A binder at this site on the DUF2750 domain-containing protein from Plesiomonas shigelloides faced a mixed chemical problem. The largely helical surface set tryptophan, leucine and proline side chains, which favor burial, beside acidic groups, which are costly to remove from water without a polar partner. Replacements in a 124-residue nanobody were examined at this site, each mutant being made from the best design so far, termed the parent. All structures and binding effects, however plausible, were computed rather than measured.

Target sequence: MSQLGNDLQANLALFAAETQQTGVVWGLCQDEVDWLSMESTQFEDGEVMPFWSNEADARVHCDEEWADFVPTPIPLNLFMNEWLLTLTEDGVLLGLNWNTDLEGDELEPEAVAKLFI

Starting nanobody sequence: QVQLVESGGGLVQAGDSLRLACAASGIKFEYSDMGWFRQAPGKEREYIARIISVLGKTYYADSVKGRYTISRDNAKNTAYLQMNSLKPEDTANYYCAAYDYIDDDDDYDDFDYWGQGTQVTVSS

A model of the two together, with the target as the first chain:
Amino acid sequence: MSQLGNDLQANLALFAAETQQTGVVWGLCQDEVDWLSMESTQFEDGEVMPFWSNEADARVHCDEEWADFVPTPIPLNLFMNEWLLTLTEDGVLLGLNWNTDLEGDELEPEAVAKLFI
Amino acid sequence: QVQLVESGGGLVQAGDSLRLACAASGIKFEYSDMGWFRQAPGKEREYIARIISVLGKTYYADSVKGRYTISRDNAKNTAYLQMNSLKPEDTANYYCAAYDYIDDDDDYDDFDYWGQGTQVTVSS
Repeated sequence: MSQLGNDLQANLALFAAETQQTGVVWGLCQDEVDWLSMESTQFEDGEVMPFWSNEADARVHCDEEWADFVPTPIPLNLFMNEWLLTLTEDGVLLGLNWNTDLEGDELEPEAVAKLFI
Repeated sequence: QVQLVESGGGLVQAGDSLRLACAASGIKFEYSDMGWFRQAPGKEREYIARIISVLGKTYYADSVKGRYTISRDNAKNTAYLQMNSLKPEDTANYYCAAYDYIDDDDDYDDFDYWGQGTQVTVSS
């Protein structure tokens, strides 16, 4: 059962708190190389990648069309120093701790970095 | 202890192809950036290509773009450099390099570890 509910601001705050405590961010990856992304619902022609601060919260989405994806750890320093830069270069947004209904904001990498300041 | 071992070098004719391999140990390969450099006699070491851990993004020096392809196999802890349409000016000692984000270094263009090199000689 996911700890992420309908308080999207609480879910976002939890992302920063848990990743700073554990040093780990969780994305969804298949075949060890193909990271999940999807078309933005909030921005025309946008692409968004979801991430979670807890493995179990990511794993709840690994069924149906996403059954081949596996929660995959990213060290927090790699996330902050290379993932955010690469996603900025590609114009890709991030979803952080989307709940079980995939509800949450789509954030620019710069906004994500500011969560840790 | 980190070790990078290049292989696949040799003597070839102009226009030939050659594939170099770099076997890595002692690092978390899936979180590392890998690069290839070369050094011809009497010249400074030249950056050729880099493949980063994030999304497998690749980057190339202009001198080799379109002819060389860098790749990686995380299951084998190995990076590769496919070199096509080789020219005599590609003759050099080719070095594999690695940057390991676990060491908490913010400068992504500073490779921490280097191999011993493998010689590629292209005759006309």

Residues were numbered sequentially along each chain, not by an antibody convention.

The first mutant carried Phe29Leu in CDR1, where the phenylalanine had no persistent contact with the target. It was predicted to underperform the parent. Leu29 likewise made no lasting contact. Elsewhere, binder Ser53 came to rest against target Leu78, while the hydrogen bonds from binder Tyr59 to target Glu89 and from the binder Tyr101 backbone to target Asn77 were lost. The phenylalanine may have supported the binding loops indirectly.

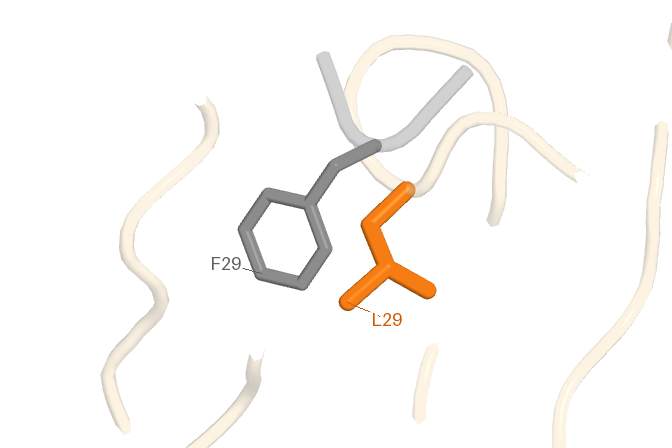
Phe29Leu, with the old side chain in gray and the new one in orange; target residues, blue in the close-ups, were too distant to be drawn here. Dashes in these pictures mark polar contacts in a single prediction; the discussion ignores those that don't recur across predictions.

Lys57Arg altered a CDR2 lysine that lay against target Thr86 and formed a salt bridge with target Asp90. With this replacement, the binder was predicted to grip the target about as well as before, and the parent was retained. Arg57 kept the salt bridge but not the Thr86 contact. Binder Ile52 lost contact with target Glu82, and binder Tyr101 exchanged its hydrogen bonds for packing against target Pro75 and Asn77. Either cation apparently served to pair with the aspartate.

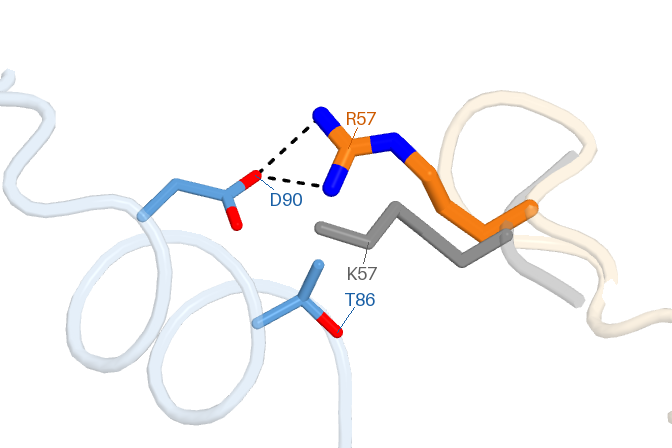
Lys57Arg with target Thr86 and Asp90.

Val54Arg, Tyr59Ile and Ile102Leu were introduced together. In CDR2, Val54 had touched target Glu82, Trp83 and Thr86, and Tyr59 had hydrogen-bonded to target Glu89; in CDR3, Ile102 had touched target Pro75. The mutant was predicted to lose much of its affinity. It could not be placed reliably on the target, so its contacts were unknown. Crowding at position 54 and removal of the tyrosine hydroxyl were both plausible causes, but their effects could not be separated.

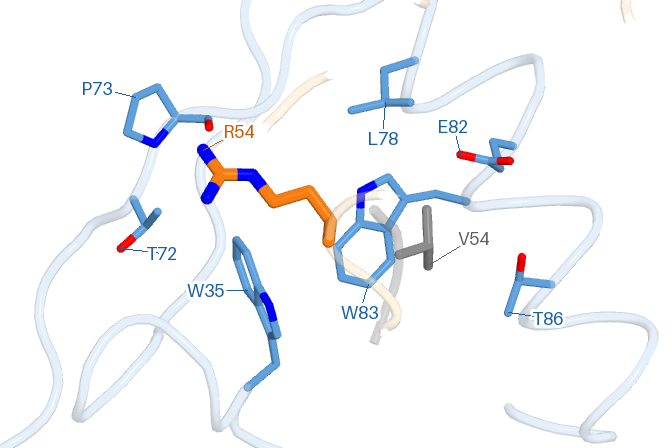
Val54Arg, with the mutant laid onto the parent's pose, among target residues including Leu78, Glu82, Trp83 and Thr86.

Tyr31Asn replaced a CDR1 tyrosine that hydrogen-bonded to the backbone of target Pro73 and covered target Pro75 and Leu78. The modelled grip on the target loosened. Asn31 still touched Pro75 and Leu78, but the hydrogen bond was gone, probably because the shorter side chain could not span the distance.

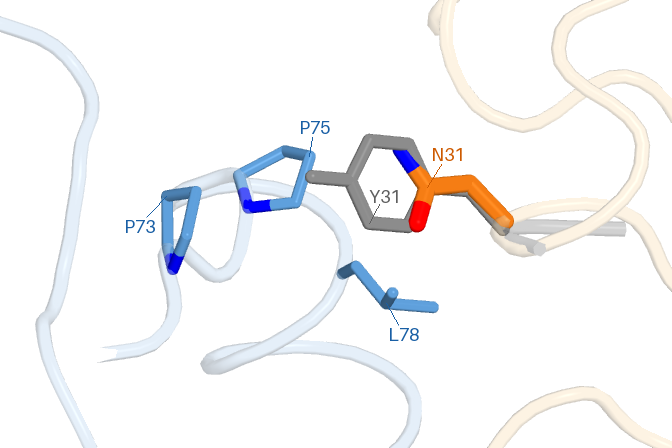
Tyr31Asn with target Pro73, Pro75 and Leu78.

Asp106Ser changed a CDR3 aspartate that only grazed target Asn81. In predicted binding the mutant roughly matched the parent, and it was not carried forward. Ser106 had no sustained contact with the target, suggesting that this peripheral side chain contributed little.

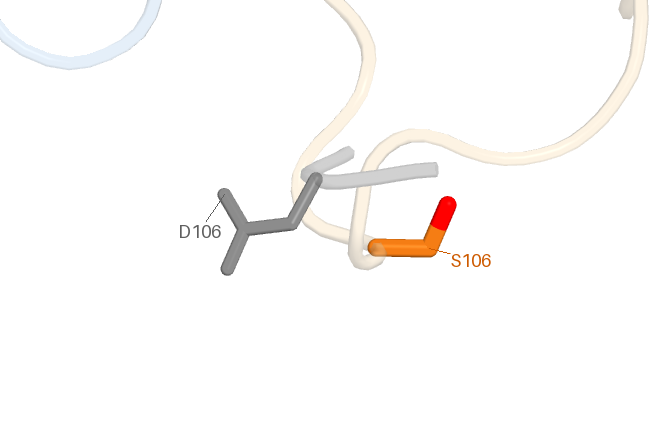
Asp106Ser, with the parent laid onto the mutant's pose and no target residue near enough to be drawn.

Asp33Ser, Leu55Lys and Tyr101Arg spanned all three CDRs. Binder Asp33 had sat near the like-charged target Glu82, and binder Leu55 against target Trp35 and Trp83. Binder Tyr101 had contacted target Leu78 and Glu82, hydrogen-bonding to Glu82 and, through its backbone, to target Asn77. With these replacements, the binder was expected to hold the target about equally well, and the parent was kept.

Ser33 now hydrogen-bonded to target Glu82, and Lys55 touched both tryptophans and target Met49. Arg101 lay against target Glu82 and made a backbone hydrogen bond to target Asn81. Among other shifts, binder Lys57 gained a salt bridge with target Glu89, and the binder Ile102 backbone bonded to target Asn77. Gains and losses may have offset one another, so no single replacement could be called neutral.

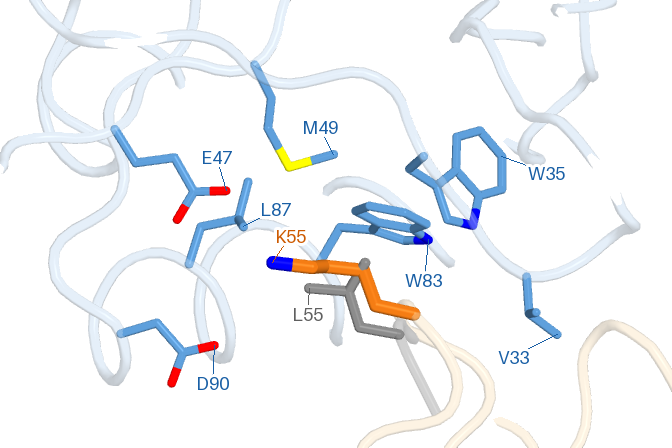
Leu55Lys with target residues including Trp35, Met49 and Trp83.

Asp33Arg reversed the charge of the CDR1 residue beside target Glu82. This mutant suffered a large loss of predicted affinity, and no dependable binding geometry emerged. Simple electrostatics would have favored the replacement. The long arginine may not have fitted where the aspartate did, although no contacts were available to confirm this.

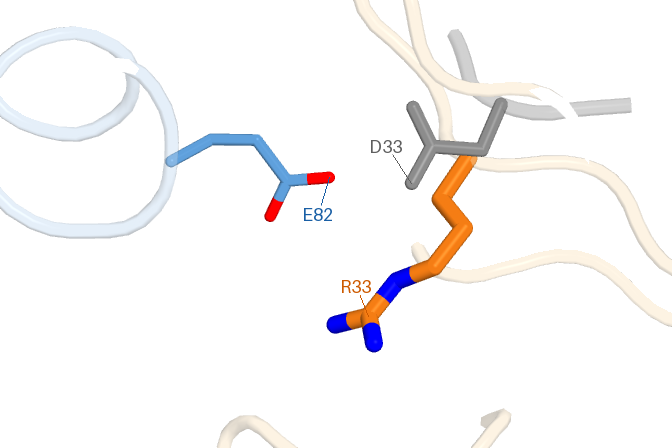
Asp33Arg with target Glu82.

Tyr31Ile put a branched aliphatic residue in place of the tyrosine that engaged target Pro73, Pro75 and Leu78. The computed grip loosened greatly, and the mutant's position on the target was uncertain. Together with Tyr31Asn, this suggested that neither polarity nor hydrophobicity alone could substitute for a long aromatic side chain tipped with a hydroxyl.

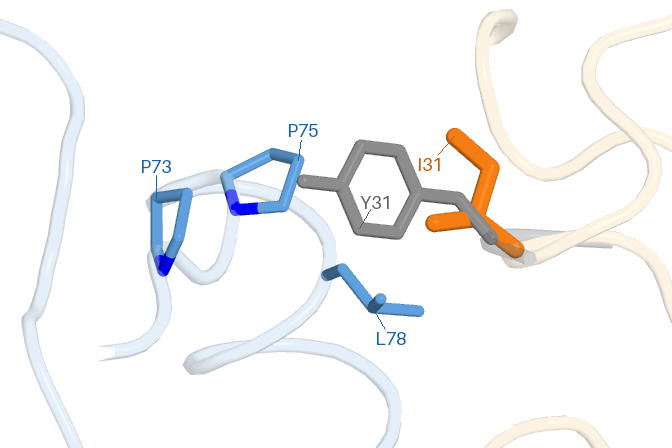
Tyr31Ile with target Pro73, Pro75 and Leu78.

Val54Ile added one methylene group to the CDR2 residue seated against target Glu82, Trp83 and Thr86. The mutant was predicted to underperform the parent by a wide margin and gave no trustworthy model of the complex. So large an effect from so conservative a replacement suggested that the target helix left little spare room at this position.

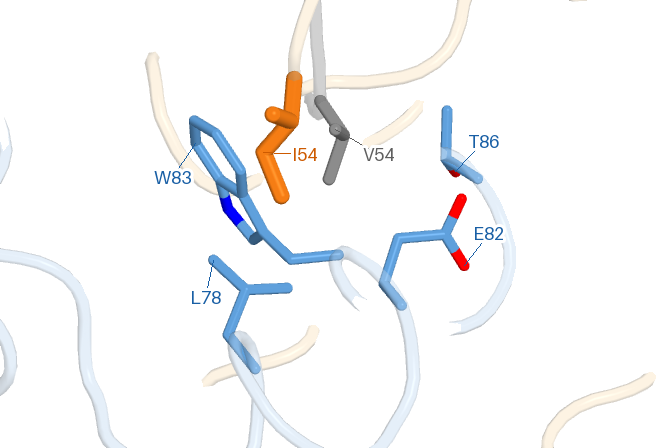
Val54Ile with target Leu78, Glu82, Trp83 and Thr86.

Val54Pro, Gly56Ser and Asp104Pro altered that same valine, a CDR2 glycine without stable target contacts, and a CDR3 aspartate that brushed target Asn77. With this set, the binder was predicted to grip the target far less well, and its placement was unresolved. Proline restricts the backbone and lacks an amide hydrogen, so either loop may have been distorted, but no individual replacement could be blamed.

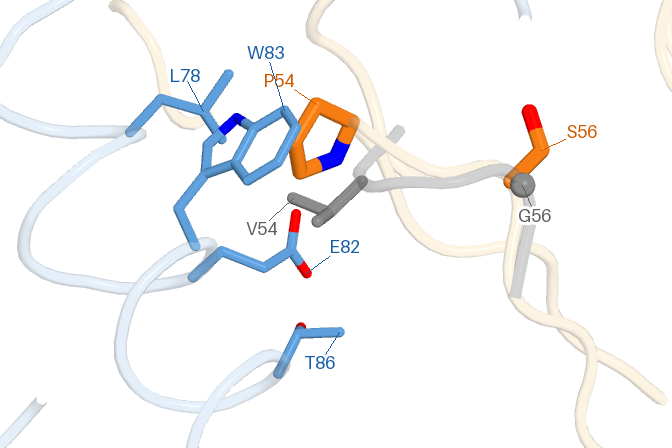
Val54Pro and Gly56Ser, with the mutant laid onto the parent's pose, beside target Leu78, Glu82, Trp83 and Thr86.

Tyr101Trp enlarged the CDR3 aromatic residue that rested on target Leu78 and Glu82 and hydrogen-bonded to target Asn77 and Glu82. The mutant showed a large gain in predicted affinity and became the parent. Trp101 preserved those interactions and extended its packing to target Asn77 and Asn81, while binder Ser53 gained contact with target Leu78. The indole probably suited the site because it covered more of the helix while still offering a hydrogen-bond donor to the glutamate.

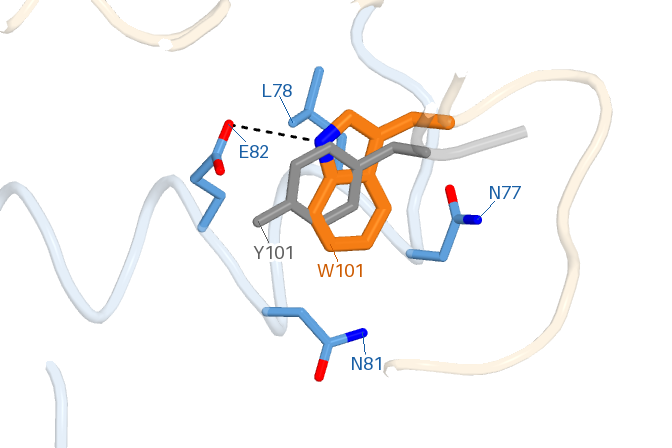
Tyr101Trp with target Asn77, Leu78, Asn81 and Glu82.

Asp106Ala was made in the Trp101 parent, where the aspartate had no regular partner on the target. The predicted grip neither tightened nor loosened appreciably, and the replacement was not retained. Ala106 was similarly unengaged, consistent with the earlier tolerance of serine.

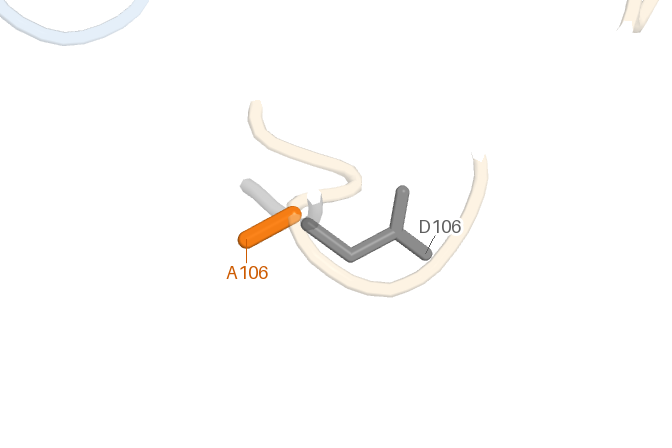
Asp106Ala, with no target residue near enough to be drawn.

Asp33Ser was then examined alone, removing the binder's negative charge near target Glu82. Its computed binding fell far below that of the parent. Ser33 hydrogen-bonded to Glu82, but binder Ser53 and Val54 both lost contact with target Leu78. The local chemistry did not explain the result, although the aspartate may have helped to position CDR2. In the earlier triple mutant, the different residues at positions 55 and 101 may have masked this cost.

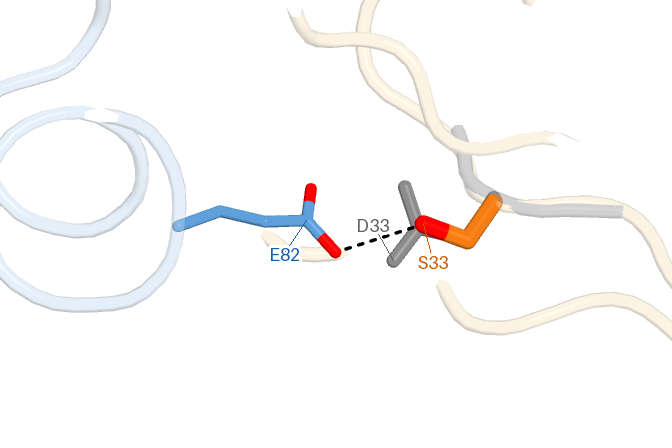
Asp33Ser with target Glu82.

Ile52Leu, Val54Ser and Gly56Ser were combined in CDR2. In the parent, Ile52 touched target Glu82, Val54 touched target Leu78, Glu82, Trp83 and Thr86, and Gly56 had no consistent contact. With these replacements, the binder was predicted to grip the target better, and all three passed into the new parent.

Leu52 kept the Glu82 contact, and Ser56 remained unengaged. Ser54 lay against target Glu82 and Trp83, hydrogen-bonding to Glu82 and Thr86 through its side chain and to Glu82 through its backbone. Binder Tyr31, Leu55 and Tyr59 gained packing against target Leu78, Thr86 and Glu89, respectively. A small hydroxyl-bearing residue plausibly satisfied polar groups in a confined space, although the contribution of Ser54 was not isolated.

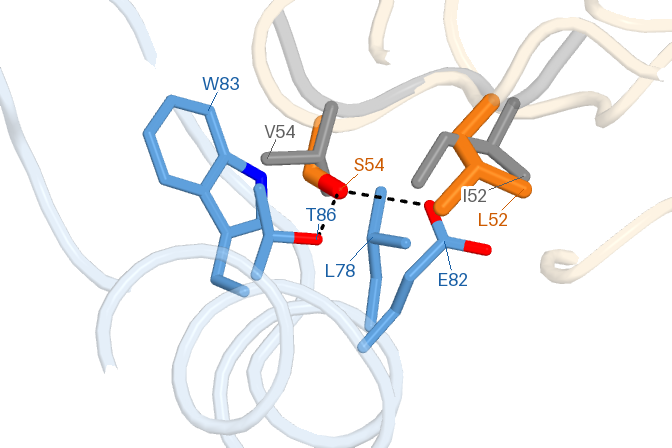
Val54Ser and Ile52Leu with target Leu78, Glu82, Trp83 and Thr86.

Lys57Asn, Tyr59Lys and Trp101His were made together. Binder Lys57 had engaged target Thr86 and Asp90, Tyr59 had engaged target Glu89, and Trp101 had covered target Asn77, Leu78, Asn81 and Glu82. The mutant was computed to lose affinity heavily, and no convincing bound arrangement was found. Removing the charge that paired with Asp90 and reducing the aromatic surface may both have contributed; a lysine placed where it might pair with Glu89 apparently did not compensate.

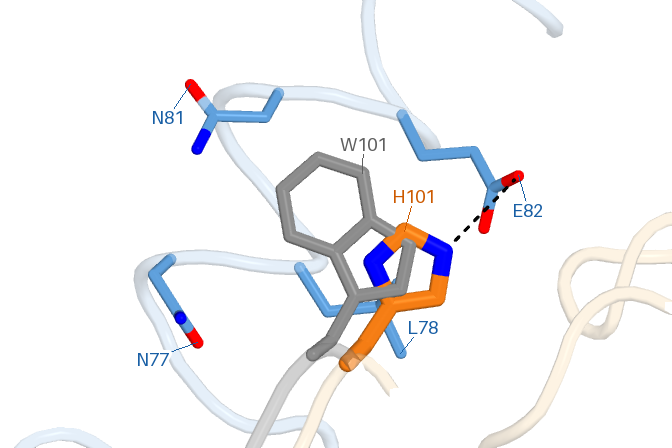
Trp101His with target Asn77, Leu78, Asn81 and Glu82.

Tyr59Ser shortened the CDR2 residue that both leaned on and hydrogen-bonded to target Glu89. The predicted grip loosened sharply, and the new contacts could not be assigned with confidence. Serine retained a hydroxyl but probably could not carry it as far as the glutamate or replace the surface of the ring.

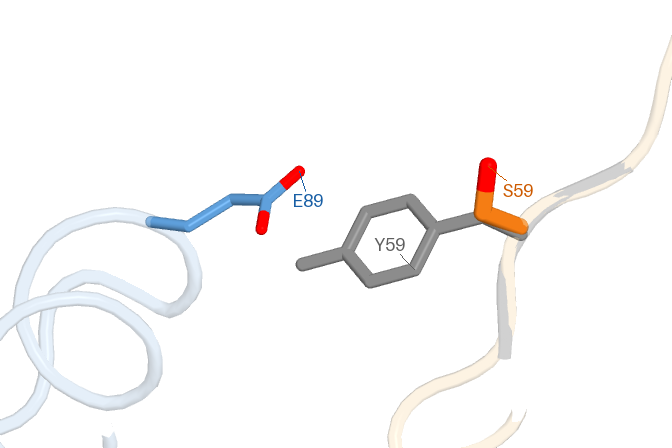
Tyr59Ser, with the mutant laid onto the parent's pose, beside target Glu89.

The best design overall carried Ile52Leu, Val54Ser, Gly56Ser and Tyr101Trp. It was predicted to bind far better than the starting nanobody, and its interface was modelled with confidence.

Final nanobody sequence: QVQLVESGGGLVQAGDSLRLACAASGIKFEYSDMGWFRQAPGKEREYIARILSSLSKTYYADSVKGRYTISRDNAKNTAYLQMNSLKPEDTANYYCAAYDWIDDDDDYDDFDYWGQGTQVTVSS

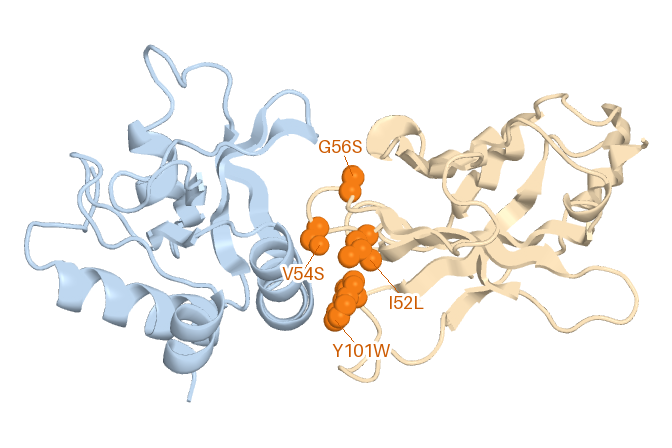
The final complex, with the target in pale blue, the binder in pale orange and the side chains that differ from the start as orange spheres.

Taken together, the predictions favored aromatic binder residues able both to pack and to donate a hydrogen bond: tryptophan at 101 across target Asn77, Leu78, Asn81 and Glu82, tyrosine at 31 against target Pro73, Pro75 and Leu78, and tyrosine at 59 against target Glu89. They favored a small residue at binder position 54, with serine, accompanied by Leu52 and Ser56, bonding to target Glu82 and Thr86. The preferred interface also placed binder Leu55 on the nonpolar patch of target Trp35, Met49 and Trp83, binder Ile102 on target Pro75, and a cation at binder position 57 beside target Asp90, although the need for these was not tested in isolation. Binder position 106 tolerated both serine and alanine. The predictions disfavored enlarging binder residue 54, shortening the tyrosines at 31 and 59, and exchanging Phe29 for leucine despite its lack of target contact. They also favored keeping binder Asp33, even though its charge appeared mismatched with target Glu82.